Shaping a minibinder against a Psychromonas DUF1059 protein

An exposed helix that mixes greasy and charged side chains poses a chemical problem: a binder must cover the nonpolar groups while leaving the polar ones with water or a hydrogen-bond partner. Such a helix, with an adjoining loop, forms the site on this target, a DUF1059 domain-containing protein from Psychromonas. None of these binders has been made or tested, and all structures and binding effects are predictions.

Target sequence: MKTMTCRQLGGACEQSFQGETLEEIIEQNKLHIVEMMMQQDEQHIEAARKVKVLMEDSEAKRAWFANKQQLFDELPED

Starting 75-residue binder: QNVYEFTEKKALILIEMLESAKEKGMARLLIRKIKRFLKYYRKAKKKGDEKAIKEIKLLQRELIPQTIRFLAKSQ

This is the structural model for those sequences.
Amino acid sequence: MKTMTCRQLGGACEQSFQGETLEEIIEQNKLHIVEMMMQQDEQHIEAARKVKVLMEDSEAKRAWFANKQQLFDELPED
Amino acid sequence: QNVYEFTEKKALILIEMLESAKEKGMARLLIRKIKRFLKYYRKAKKKGDEKAIKEIKLLQRELIPQTIRFLAKSQ
Repeated sequence: MKTMTCRQLGGACEQSFQGETLEEIIEQNKLHIVEMMMQQDEQHIEAARKVKVLMEDSEAKRAWFANKQQLFDELPED
Repeated sequence: QNVYEFTEKKALILIEMLESAKEKGMARLLIRKIKRFLKYYRKAKKKGDEKAIKEIKLLQRELIPQTIRFLAKSQ
């Protein structure tokens, strides 16, 4: 079990998520981002827009996931 | 806390987000369901029937979370 924050995943705040895998943490972050967009939080909307543009480029997408996987792997266990 | 609670404002925001979703089939289904629920919600609210509002929200409590999960997976 490891902990990552919204900001570490390209978001705008310090909301934390716990998971056994990076995928579990990213899934929680995606839900959080939708919730923040529903509240019309401009910082999360802008952060989500930047990540969305990055994800349209397959090389940038792969690099993003590789970077986040490395961050997750280097974190201590909770 | 009440991000999953149905309100007219949340329904309208969710419809707008669904209209922008890449996956169109499920998005259209969810829009139709939210619009139907919004119609009944508005009728109850216009009558000032707080018991009906509470019951409508309870009966459709899964619609908002289902929509949020769909939007998250579509990102």

At the start, the binder's first helix sets Lys10, Ile13 and Leu14 against target Met38, and Met17 against target Met37. On its third helix, Ile68, Leu71 and Ala72 together cover target Lys30, Leu31, Val34 and Met38. Binder loop residues Val3 and Tyr4 meet target Glu35. This design is the initial lead, and each variant is built from, and compared with, the current lead.

1. Introduced together, Tyr41 to Ile and Ile68 to Val are a large setback for predicted binding. Binder Ile68 rests on target Val34 and Met38, while Tyr41, in the second helix, has no lasting target contact. The variant has no reliable bound pose. Shortening position 68 may leave a gap, or replacing Tyr41 may disturb the fold, but the effects cannot be separated. Neither substitution is kept.

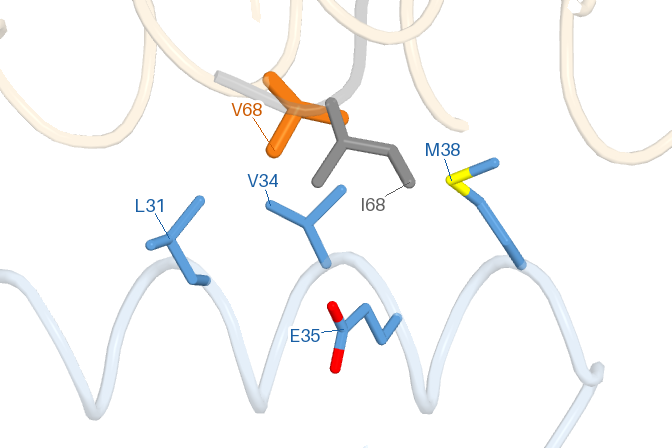
Binder Ile68 to Val, with the old side chain gray, the new one orange, and target Leu31, Val34, Glu35 and Met38 blue. Throughout, dashed lines are the polar contacts of just the one model drawn; some don't hold up in repeat predictions, and the text doesn't count them.

2. The Ile13 to Asn variant's predicted grip on the target is tighter than before. Isoleucine at this first-helix position only leans against target Met38 and Gln40. Asparagine keeps both contacts and adds hydrogen bonds to Gln40 and the Met38 backbone. Elsewhere, binder Met17 gains contact with target Val34 and Met38, and binder Ile64 with Met38. An amide probably suits the end of the target helix, where backbone groups can lack partners. This variant becomes the current lead.

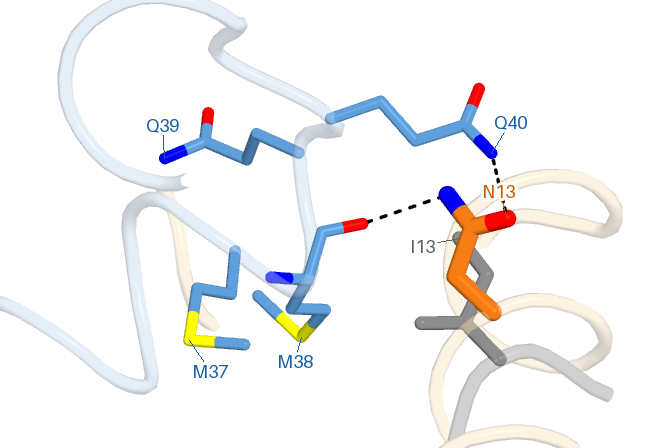
Binder Ile13 to Asn, beside target Met37, Met38, Gln39 and Gln40.

3. With Tyr4 to Arg, the modelled complex seems much more loosely bound. The loop tyrosine donates a hydrogen bond to target Glu35. Arginine could in principle form a salt bridge there, yet the variant cannot be placed with confidence. The ring's shape and rigidity may matter more than an opposite charge, and Tyr4 stays.

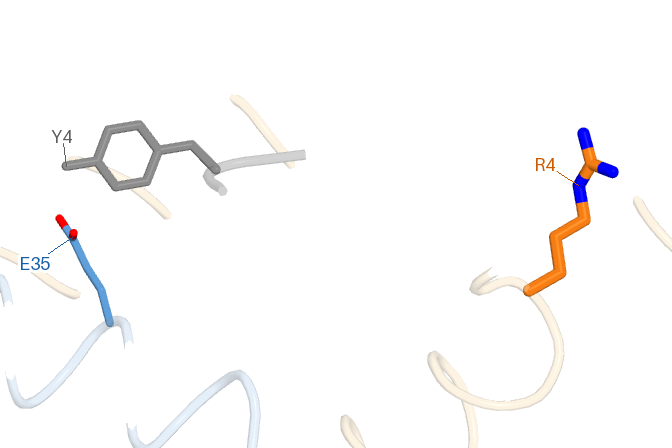
Binder Tyr4 to Arg, overlaid on the earlier design's pose beside target Glu35.

4. I'd call Gln75 to Met a predicted winner for binding the target. The binder's terminal glutamine only grazes target Lys30 and Val34, whereas methionine settles against Lys30 and Ile33. Its flexible, nonpolar side chain plausibly suits both the isoleucine and the hydrocarbon stem of the lysine. Met75 joins Asn13 in the current lead.

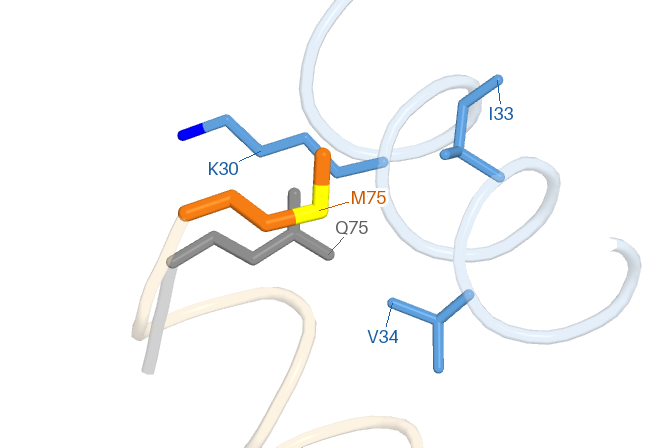
Binder Gln75 to Met, with target Lys30, Ile33 and Val34.

5. Once Leu14 is changed to Ile, the binder's hold is expected to loosen sharply. Either side chain reaches target Met38 from the first helix, but binder Asn13 now loses its hydrogen bond to target Gln40, and binder Met17 its contact with target Val34. Isoleucine branches closer to the backbone, which may nudge these neighbours out of position. The lead keeps Leu14.

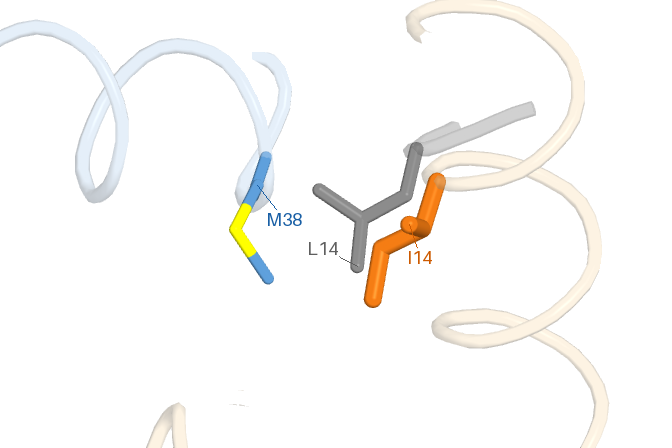
Binder Leu14 to Ile, next to target Met38.

6. For Ala72 to Phe, the computed verdict is a heavy loss. Alanine's methyl group, on the third helix, lies against target Lys30 and Leu31, and with phenylalanine no dependable arrangement emerges. The two helices probably approach too closely to admit a ring, so Ala72 remains.

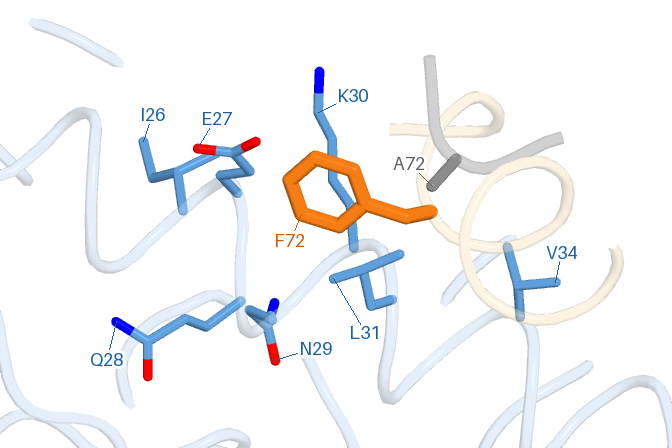
Binder Ala72 to Phe, overlaid on the earlier pose with target residues including Glu27, Lys30, Leu31 and Val34.

7. Introduced into this binder, Lys9 to Tyr is a roughly neutral change for predicted binding. The first-helix lysine merely brushes target Gln40, while tyrosine lies more fully against it. Covering a polar loop residue may earn too little to matter, so an added contact need not mean a better design. The substitution is not carried forward.

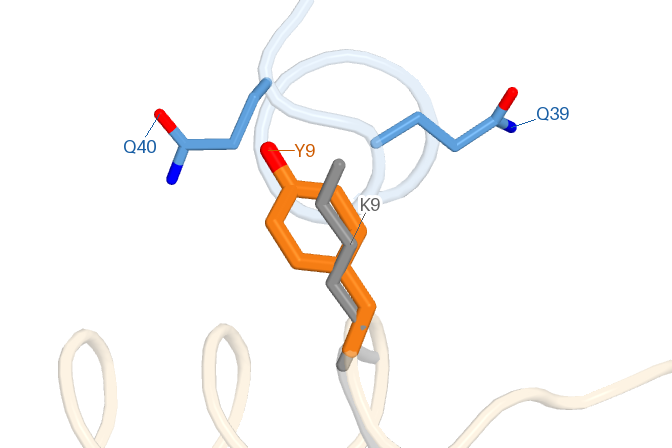
Binder Lys9 to Tyr, near target Gln39 and Gln40.

8. The variant combining Arg69 to His with Ala72 to Tyr has a far looser predicted grip. In the lead's third helix, Arg69 skims target Leu31 and Ala72 fits against target Lys30 and Leu31. The variant's placement is uncertain. Crowding by a ring at position 72 would agree with the phenylalanine result, although histidine may contribute too. Both substitutions are dropped.

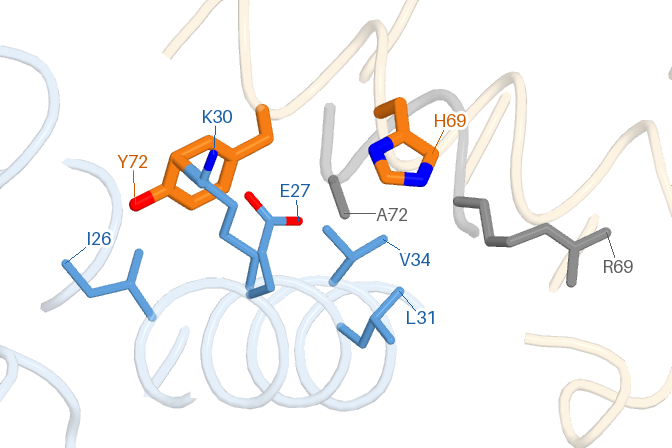
Binder Ala72 to Tyr and Arg69 to His, with target Ile26, Glu27, Lys30, Leu31 and Val34.

9. With Met17 to Tyr, the computed complex seems far less tightly bound. From the first helix, methionine spans target Val34, Met37 and Met38, and the tyrosine variant finds no convincing pose. A flexible chain can probably follow this uneven, greasy patch in a way that a rigid ring with a polar tip cannot. Met17 is retained.

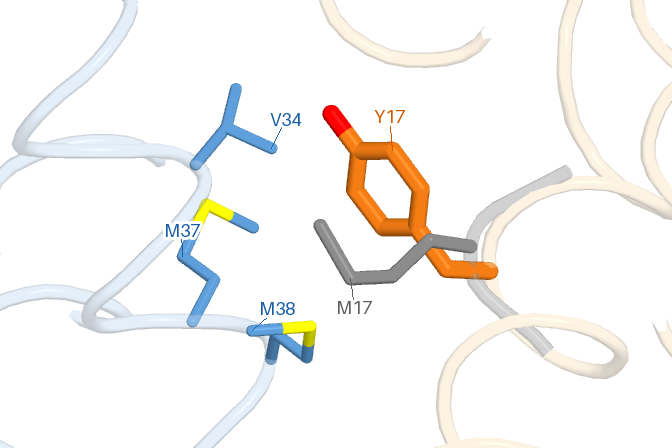
Binder Met17 to Tyr, superimposed on the earlier pose beside target Val34, Met37 and Met38.

10. I'd call Ile68 to Tyr a loser for predicted binding, by a wide margin. In the current lead, this third-helix isoleucine nestles among target Val34, Glu35 and Met38. With tyrosine, the binding geometry is unresolved. The likely reason is that a long aromatic group overfills a space suited to a compact aliphatic one. The lead is unchanged.

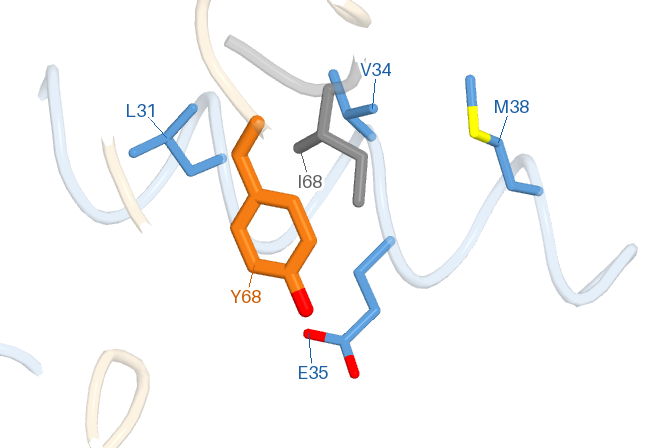
Binder Ile68 to Tyr, facing target Leu31, Val34, Glu35 and Met38.

11. With Met17 to Trp in place, the binder's hold is predicted to slacken greatly. Methionine's contacts with target Val34, Met37 and Met38 give way to an unreliable pose. Tryptophan offers ample nonpolar surface, so this result and the tyrosine one suggest that bulk and stiffness are the trouble. Methionine again stays.

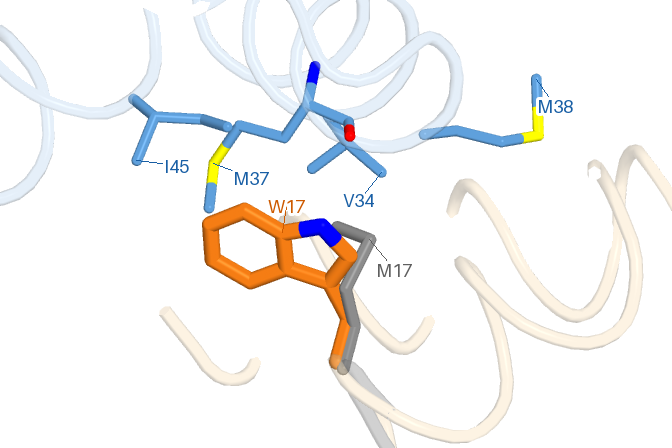
Binder Met17 to Trp, laid over the earlier pose with target Val34, Met37, Met38 and Ile45.

12. The predicted verdict on Arg69 to Leu is a large loss. This third-helix arginine makes only glancing contact with target Leu31, yet the leucine variant has no trustworthy bound structure. The contacts do not explain the result, though the charge might help through longer-range attraction or within the binder itself. Arg69 is kept.

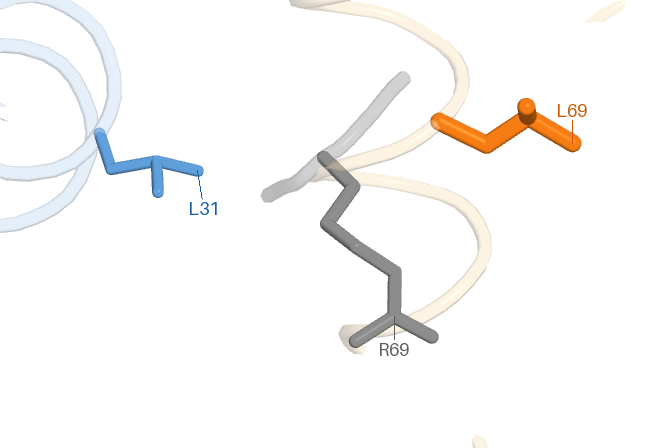
Binder Arg69 to Leu, overlaid on the earlier pose near target Leu31.

13. Introduced into the current lead, Leu71 to Val is a major setback for modelled binding. Leucine extends from the third helix to target Val34, and the variant yields no well-defined complex. Valine is shorter and less favourable in a helix, so it may fall short of its partner or unsettle the backbone. The substitution is discarded.

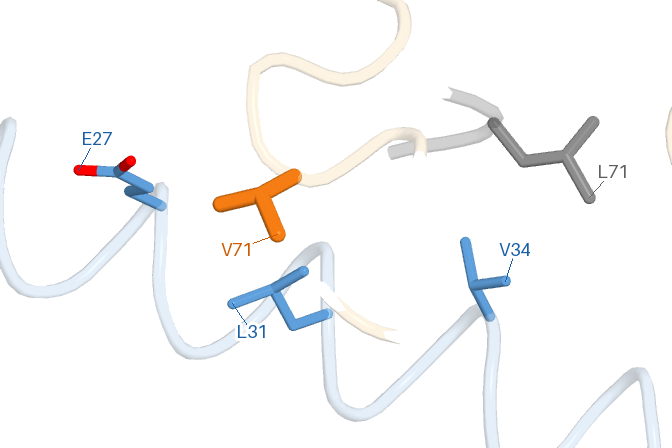
Binder Leu71 to Val, placed on the earlier pose with target Glu27, Leu31 and Val34.

14. The Leu14 to Val variant's grip is computed to be much looser than before. Leucine presses against target Met38, while valine leaves the binder's position in doubt. Like isoleucine, valine branches at its first side-chain carbon, and the two results suggest that this site needs leucine's shape as well as its greasiness. Leu14 remains.

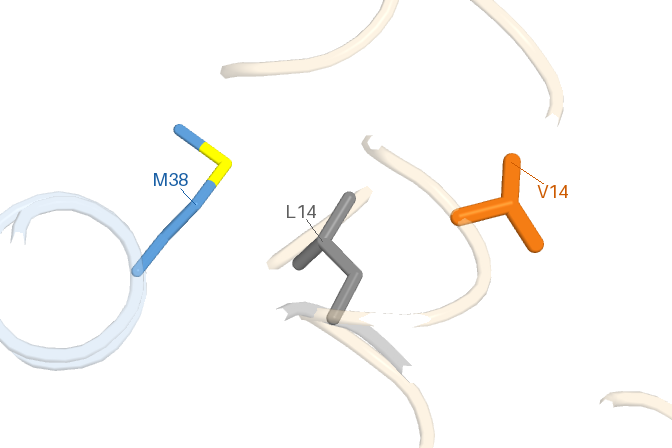
Binder Leu14 to Val, superimposed on the earlier pose beside target Met38.

15. With Phe37 to Val and Ile64 to Val, the modelled complex seems more tightly bound. Binder position 37, in the second helix, has no persistent target contact before or after, and position 64, in the third, touches target Met38 either way. These contacts leave the gain unexplained. Smaller side chains might let the binder's helices settle differently, but neither substitution can be credited alone. Both enter the current lead.

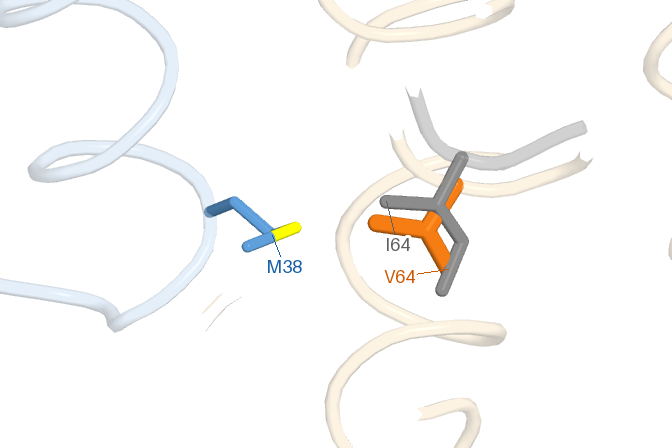
Binder Ile64 to Val, alongside target Met38.

16. I'd call Leu12 to Glu with Pro65 to Arg a heavy loser for predicted binding. These positions, in the first and third helices, do not steadily engage the target in either design. Even so, binder Tyr4 loses its packing against target Glu35, and binder Val64 its contact with target Met38. One or both substitutions may shift the framework that supports the interface. Neither is adopted.

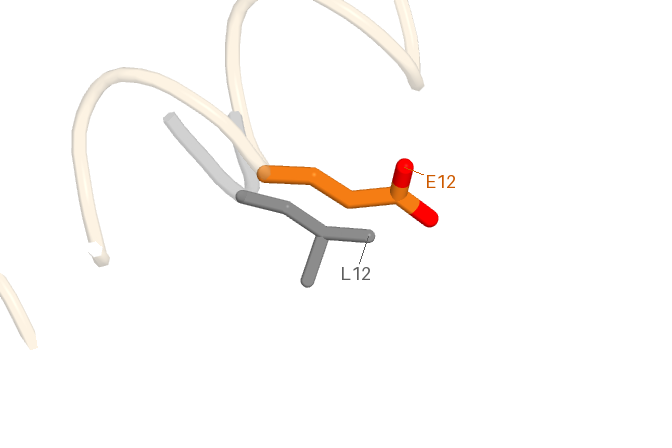
Binder Leu12 to Glu, with no target residue near enough to draw.

17. When Lys10 to Trp and Asn13 to His are both present, the binder's hold is expected to weaken severely. In the lead, both first-helix residues touch target Met38, and Asn13 hydrogen-bonds to its backbone and to target Gln40. The variant has no credible docking arrangement. Tryptophan may crowd the site, or histidine may miss the amide's bonding geometry, and the pair cannot tell us which. The lead stands.

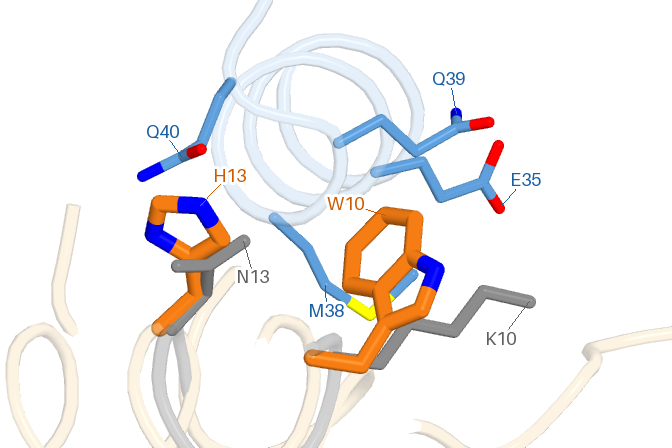
Binder Asn13 to His and Lys10 to Trp, overlaid on the earlier pose with target Glu35, Met38, Gln39 and Gln40.

The best design overall is variant 15, which carries Ile13 to Asn, Phe37 to Val, Ile64 to Val and Gln75 to Met. Its predicted binding is far better than that of the start, and its interface is modelled with confidence.

Final sequence: QNVYEFTEKKALNLIEMLESAKEKGMARLLIRKIKRVLKYYRKAKKKGDEKAIKEIKLLQRELVPQTIRFLAKSM

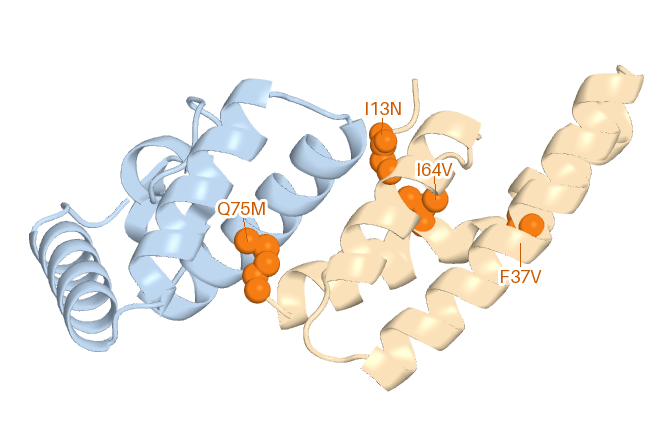
The whole final complex, with the target pale blue, the binder pale orange, and side chains that differ from the start as orange spheres.

Against this target, the predictions favor closely fitted, nonaromatic side chains around its Val34 and Met38. The binder supplies Leu14, a flexible Met17, Ile68 and Leu71, supported by Lys10 and Val64, the last favored only as tested with Val37. Toward target Lys30, they favor a small Ala72 and a nonpolar Met75 that also reaches target Ile33. The preferred polar partners are neutral: binder Tyr4 for target Glu35, and binder Asn13 for target Gln40 and the Met38 backbone.

The predictions argue against aromatic rings at binder positions 17, 68 and 72, branching next to the backbone at 14 and 71, and arginine at 4. They also favor keeping Arg69 and treating residues outside the interface with care, since a side chain that hardly meets the target can still affect modelled binding.